The target is a plasmid stabilization protein from Verrucomicrobiaceae, or possibly one domain of it: MLPAVFHQEAIQELEEAVVWYAERSPRVAARFQEAIEAGVRSAQEHPERHAFLRQTGKRAVRLDRYPYLIVYEQHPGHIWINAIAHEKRHPDYWLGREL

The starting binder is a 94-residue miniprotein: DKKKSKKNAIELLEFFAEHYDESVAAVIKEIIKVLESGDDEDAEEEVKKILKKFKDRNAGDEGNQQPIILFRVIYVLIKKFVLDDDDDDDDDDQ

Computed backbone of the complex, before any changes:
């Protein structure tokens, strides 16, 4: 299982999403955090099995119950988490993110 | 309402404490105790001290950033819901 490394802006997006859900329901926010962690584990265990986002060179884990993508790249010693992105946002804003 | 917001934050932290191993859950419970002691003026500094101790204790544990990410989320939740900083962004706009 590869270690996961997060871009700072991906962490900020996770923070913002959890806050948004927590304003509505602490229980839903907790389940969202758990879903993100499970999606990251899936990418760590099966980095090659998730589909590429069209023409980005990056892969995504789609959450089942939330409109979010975990956008990542596989690197030789780790996965690089580029974004925790709302699925309706255009990918241009995170395409240039690097370590 | 600030009182309701603080209760929501504590409830969320209690859910987190139920889902993590004892070392992480203990840190979360320590944070909850600070919030429940009722002195919001000191809460931010006390939480920072708790988080720094955890980070220093685990500084050599590379490869698993998930507890660090969780505690960043927790800190933002506390700033937003307990410290009422939403309107007065205290992140020092440098």

The site on the target spans two helical stretches, Q8 to E23 and P26 to Q44, plus a short strand around F6. The binder's helix 1 lies against the second stretch, while its helix 4 mostly follows the first. All structures and changes in binding here come from computation, not experiment. Each variant makes several swaps in the working design, the best binder so far.

## Variant 1

Problem: In helix 4, Q66 grazes target E37, V40 and Q44, V73 rests on target L14, E15 and V18, and F81 meets target A22 and E23. Is the predicted effect of Q66Y, V73Y and F81I on affinity positive, negative or null?

Solution: Strongly negative, with no reliable pose. A tyrosine may be too large for valine's place.

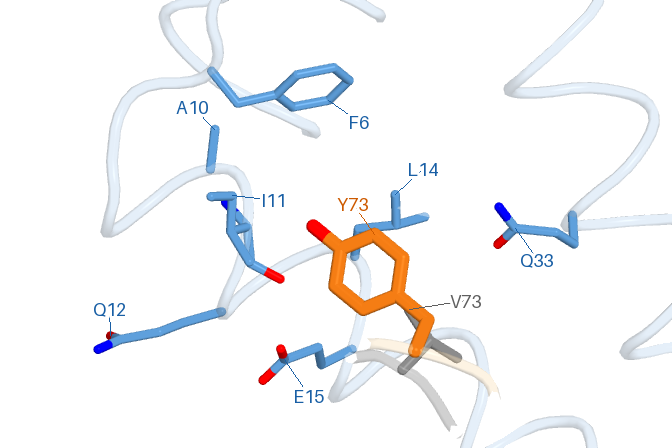
V73Y near target L14 and E15, with the old side chain gray, the new one orange and the target's residues blue. Here and below, any dashes link polar atoms that lie close in one sampled model; only those that persist from model to model count as bonds in the text.

## Variant 2

Problem: Binder Q65 hydrogen bonds to the target's F6 backbone, while V73, V76 and L77 line the target helix from L14 to V19. Do Q65V, V73F, V76Y and L77Y weaken the modelled interaction?

Solution: Yes, severely, and the pose is uncertain. Three new rings probably crowd the helices apart.

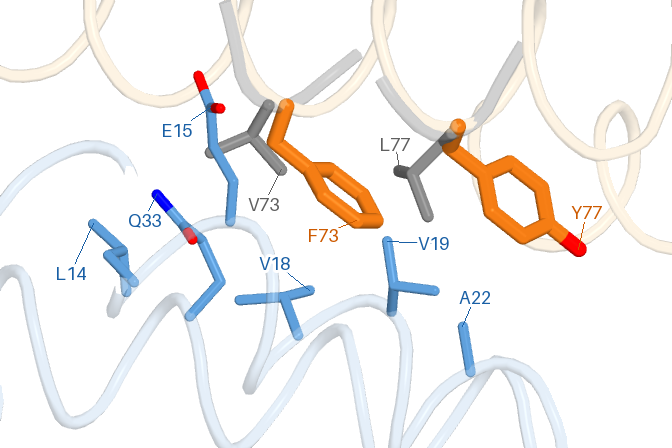
V73F and L77Y beside target L14, V18 and V19.

## Variant 3

Problem: Binder H19 touches target E34, while V76, L77 and F81 cover target E15, V18, V19, A22 and E23. Do H19Y, V76I, L77M and F81Y improve predicted binding?

Solution: No, they make it worse. M77 reaches target A22 and Y81 hydrogen bonds to the target's V19 backbone, so the contacts don't explain the loss.

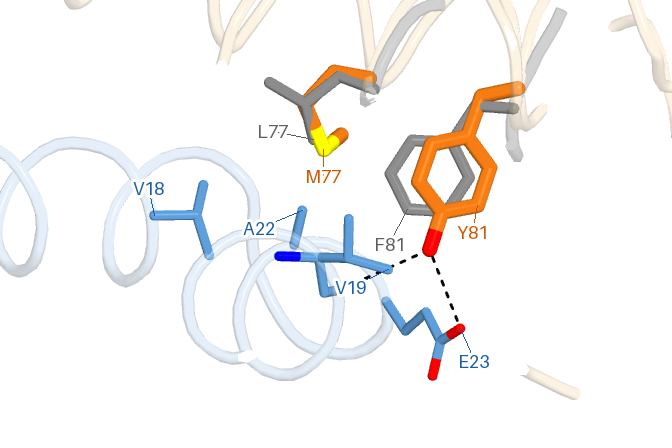
L77M and F81Y with target V18, V19, A22 and E23.

## Variant 4

Problem: Binder F15 lies over target P26, R27 and A30, and F81 over target A22 and E23. Binder Y20 hydrogen bonds to target E37, while R72 bonds to target Q8 and forms a salt bridge with E15. Do F15Y, Y20M, R72K and F81Y do anything to computed binding?

Solution: Yes, they weaken it greatly. Both new tyrosines keep the old contacts, but M20 and K72 hardly reach the target. Methionine's inability to donate a hydrogen bond to target E37 may contribute.

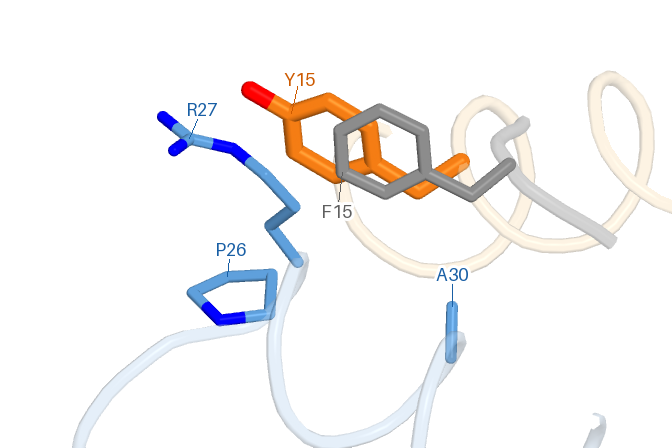
F15Y against target P26, R27 and A30.

## Variant 5

Problem: Binder N8 and F15 share target P26, Q66 brushes target E37, and L70 touches target Q33. What is the net predicted effect of N8W, F15M, Q66R and L70Y?

Solution: A large loss, with no trustworthy pose. Added bulk at 8, 66 and 70 is one possible cause.

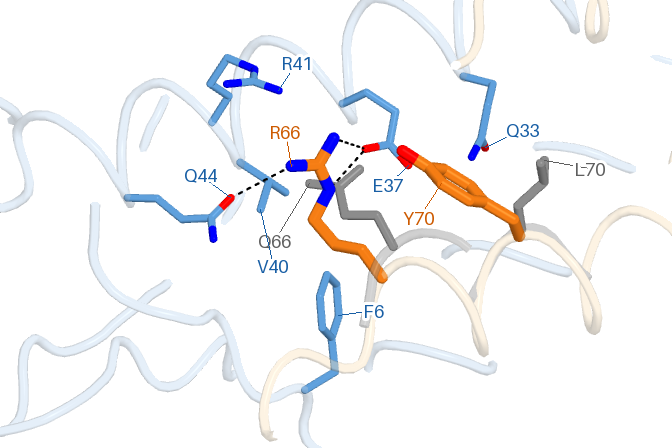
Q66R and L70Y near target Q33, E37 and V40.

## Variant 6

Problem: Binder N8 touches target P26, F15 covers target P26, R27 and A30, and D56 in helix 3 has no lasting contact. Is the effect of N8K, F15L and D56K on predicted affinity positive, negative or null?

Solution: Positive, and this becomes the working design. K8 still touches target P26 and adds a hydrogen bond to the target's E23 backbone. L15 keeps target R27 and A30, while K56 stays off the interface. Lysine's reach and leucine's smaller size may both help, though neither is tested alone.

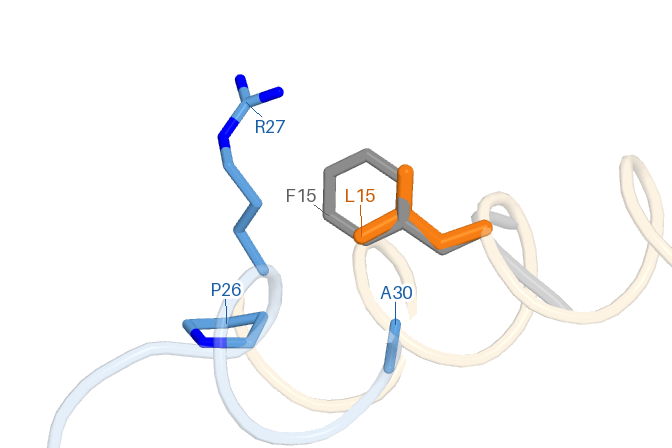
F15L beside target P26, R27 and A30.

## Variant 7

Problem: Binder Y20 bonds to target E37, and R72 to target Q8 and E15. Binder Q65 now only skims the target strand, and loop residue E62 has no steady partner. Do Y20Q, E62P, Q65H and R72Q weaken the modelled interaction?

Solution: No, it is essentially unaffected, and the working design stays. Q20 preserves the bond to target E37, and binder Q66 gains one to target Q44. Q72 loses arginine's bonds, suggesting they are dispensable or compensated.

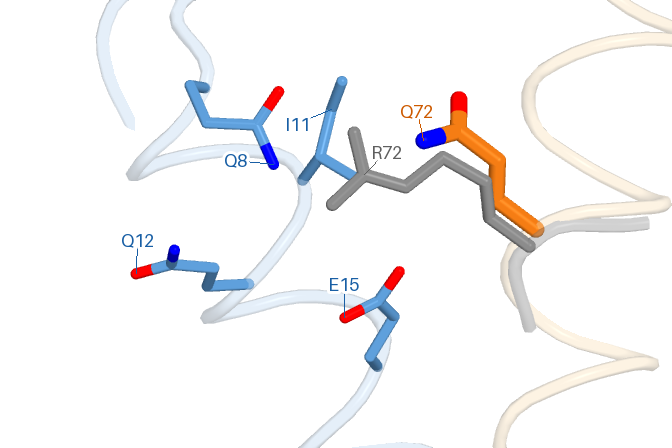
R72Q with target Q8, I11 and E15.

## Variant 8

Problem: Binder K8 bonds to the target's E23 backbone, L15 sits on target R27 and A30, and F81 on target A22 and E23. Do K8I, L15W and F81N improve predicted binding?

Solution: No, it gets far worse, and no convincing pose emerges. Isoleucine cannot make lysine's bond, tryptophan may not fit, and asparagine offers little hydrophobic surface.

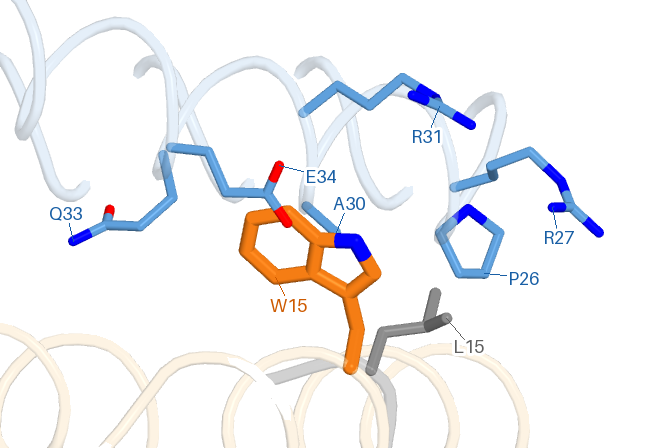
L15W near target P26, R27 and A30, with the variant laid onto the earlier design's pose.

## Variant 9

Problem: Binder L12 nestles against target P26, A29 and A30. Binder Q66 and L70 touch target E37 and Q33 respectively, and R72 pairs with target E15. Do L12Y, Q66Y, L70Y and R72K do anything to computed binding?

Solution: Yes, they weaken it sharply. Every tyrosine gains contacts, including hydrogen bonds from Y12 to target Q33 and from Y66 to the target's E37 backbone. But K72 barely reaches target E15, binder F16 loses target A30, and binder L77 loses target V18 and V19. The rings may be propping the interface open.

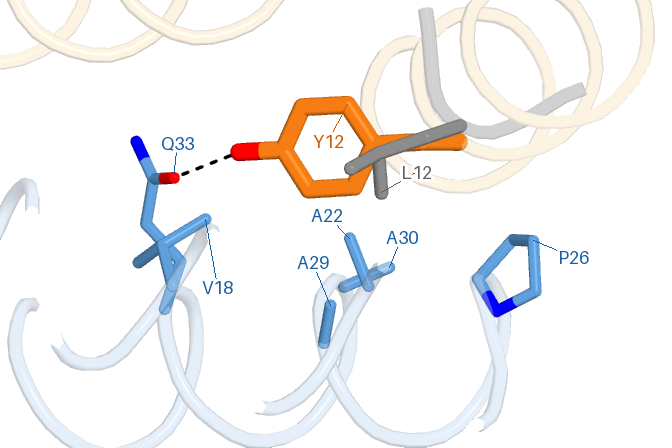
L12Y among target V18, P26, A29, A30 and Q33.

## Variant 10

Problem: Binder L12 and L15 cover the target from P26 to A30, and H19 touches target E34. What is the net predicted effect of L12W, L15D and H19Y?

Solution: A large loss. Y19 keeps target E34, but W12 retains only target P26, and D15 merely grazes target R27. This largely nonpolar patch probably suits neither a huge ring nor a short acid.

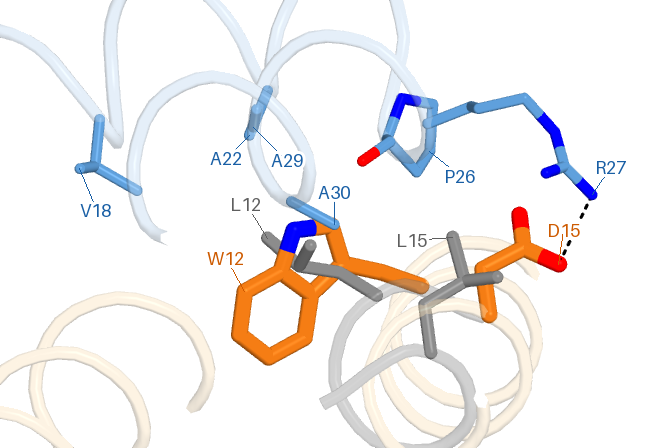
L12W and L15D near target P26, R27, A29 and A30.

## Variant 11

Problem: Binder Y20 and Q66 meet target E37, R72 engages target Q8, I11 and E15, and V76 touches target E15. Is the modelled effect of Y20Q, Q66A, R72S and V76A on affinity positive, negative or null?

Solution: Null, so nothing carries forward. Q20 again bonds to target E37, and A76 still touches target E15. A66 and S72 make little or no contact, while binder K80 gains a salt bridge to target E23. These helix 4 positions seem to tolerate trimming.

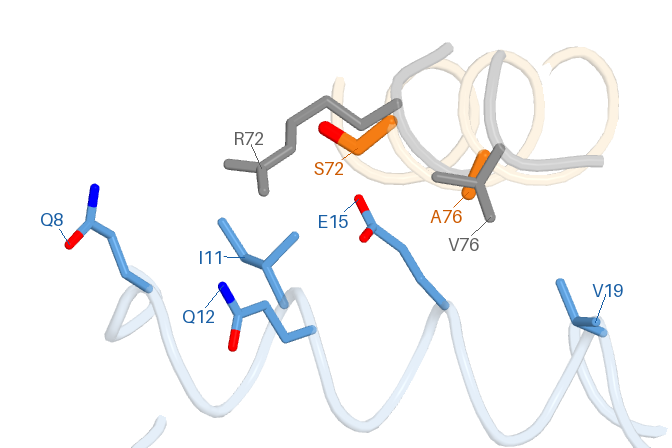
R72S and V76A facing target Q8, I11 and E15.

## Variant 12

Problem: Binder E11 touches target P26, L15 rests on target R27 and A30, and Y20 bonds to target E37. Do E11L, L15I and Y20L weaken the predicted interaction?

Solution: Yes, greatly. L11 and I15 both contact target P26, but binder L12 loses target A29, and L20 cannot hydrogen bond to target E37. That missing bond is a plausible cause, despite new polar contacts from helix 4.

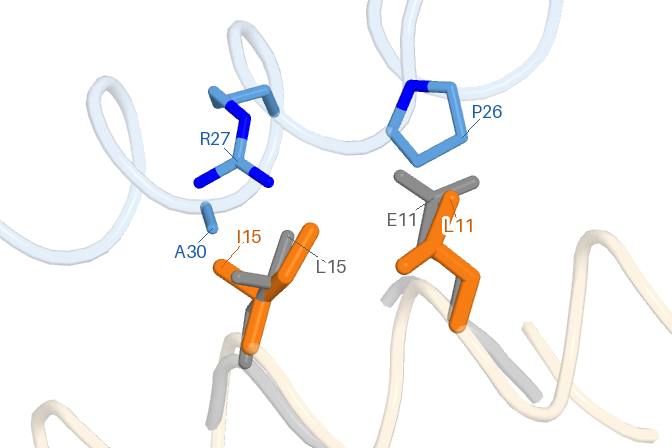
L15I and E11L beside target P26, R27 and A30.

## Variant 13

Problem: Binder L15 and F16 cover target R27, A30 and Q33, Y20 bonds to target E37, and F81 meets target A22 and E23. Do L15F, F16G, Y20L and F81I improve computed binding?

Solution: No, it is much worse, and the pose is unresolved. Glycine removes a side chain and may loosen helix 1, while position 20 again lacks a hydrogen bond donor.

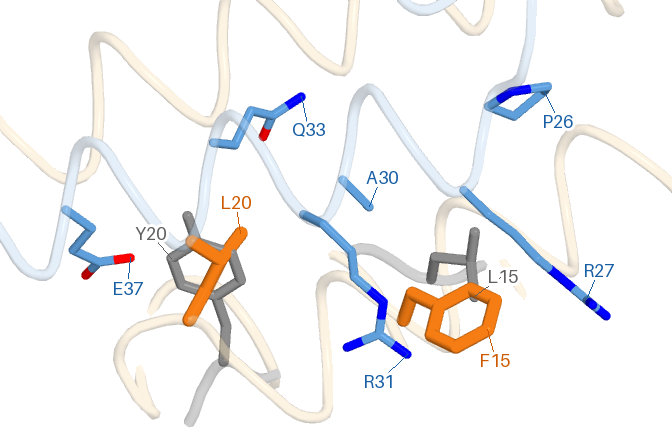
L15F and Y20L with target R27, A30 and E37.

## Variant 14

Problem: Binder F16 touches target A30 and Q33, Y20 bonds to target E37, and L77 lies on target V18 and V19. Do F16I, Y20N and L77F do anything to predicted binding?

Solution: Yes, they weaken it heavily, leaving no dependable pose. Asparagine may be too short to reach target E37, and phenylalanine too bulky against the target's valines.

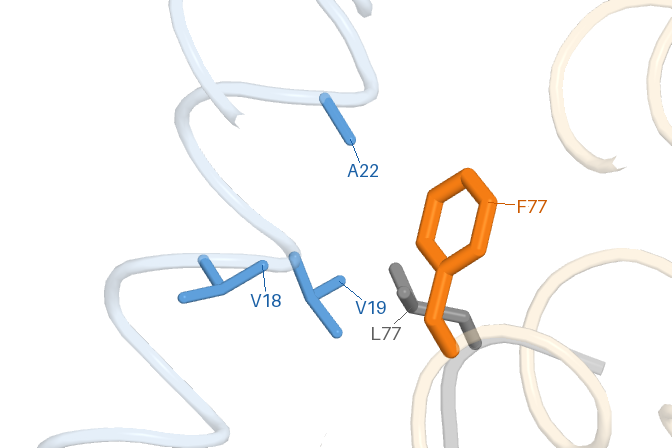
L77F near target V18, V19 and A22.

## Variant 15

Problem: Binder H19 touches target E34, Q66 touches target E37, R72 pairs with target E15, and F81 covers target A22 and E23. What is the net modelled effect of H19T, Q66F, R72E and F81K?

Solution: A loss. T19 hydrogen bonds to target E34, F66 adds target F6 and V40, and K81 forms a salt bridge with target E23. However, E72 sits near target E15, and repulsion between the acids may outweigh those gains. Binder L77 and K80 also each lose a contact with a target valine.

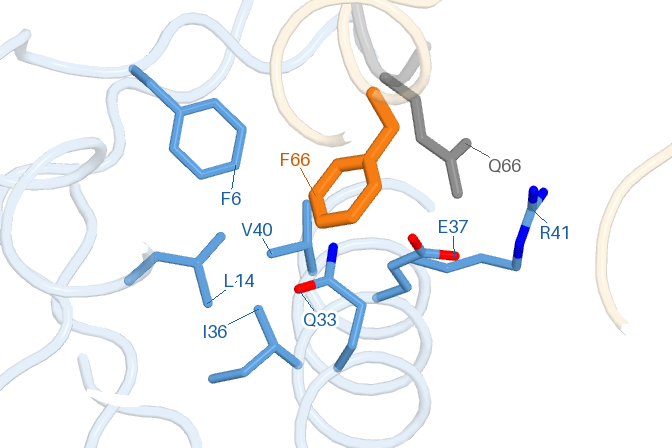
Q66F among target F6, E37 and V40.

## Variant 16

Problem: Binder F16 touches target A30 and Q33, and L77 touches target V18 and V19. In the binder's loops, G63 grazes target P3 and D86 has no steady contact. Is the predicted effect of F16M, G63N, L77V and D86A on affinity positive, negative or null?

Solution: Positive, and all four carry forward. M16 keeps only target Q33, V77 just brushes the target valines, and the loop contacts are unchanged. The contacts don't explain the gain, though smaller side chains might let the helices settle more comfortably.

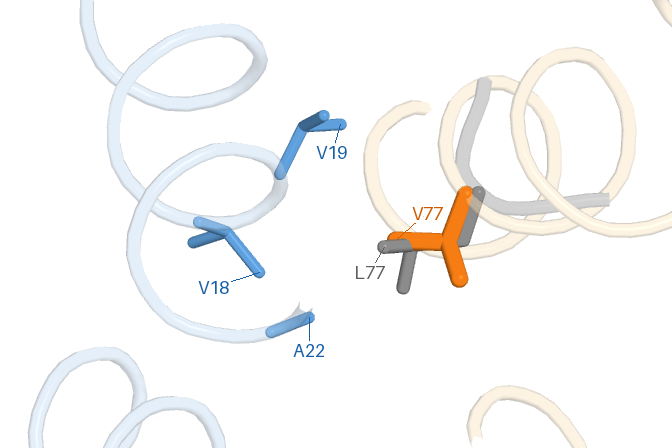
L77V facing target V18, V19 and A22.

## What this target wants

The best design overall is variant 16: DKKKSKKKAIELLELMAEHYDESVAAVIKEIIKVLESGDDEDAEEEVKKILKKFKKRNAGDENNQQPIILFRVIYVVIKKFVLDDADDDDDDDQ

It carries N8K, F15L, F16M, D56K, G63N, L77V and D86A, has a confidently modelled interface, and is predicted to bind far better than the start.

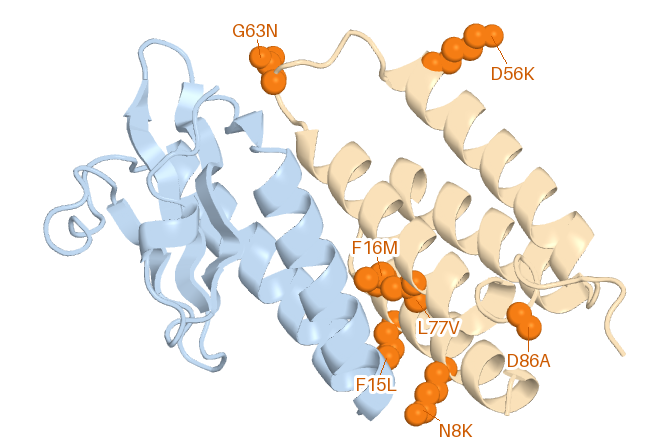
The final complex, with the target pale blue, the binder pale orange and side chains that differ from the start as orange spheres.

Because swaps come in groups, lessons about single positions are inferences. In binder helix 1, the predictions favor lysine at 8, reaching the target's E23 backbone, leucines at 12 and 15 over target P26 to A30, and methionine at 16 against target Q33. Just beyond, position 20 appears to need a long hydrogen bond donor for target E37, either tyrosine or glutamine.

In binder helix 4, they favor modest aliphatic side chains: I69 on target F6 and I11, L70 on target Q33, V73 on target L14, E15 and V18, and valine at 77. Binder F81 covers target A22 and E23, and every variant replacing it fares worse. Binder positions 66, 72 and 76 can be trimmed together at little predicted cost.

The predictions argue against aromatic rings at binder positions 12, 15, 66, 70, 73 and 77, a nonpolar side chain at 20, and an acid facing target E15. On this target, they favor a comfortable fit over extra contacts.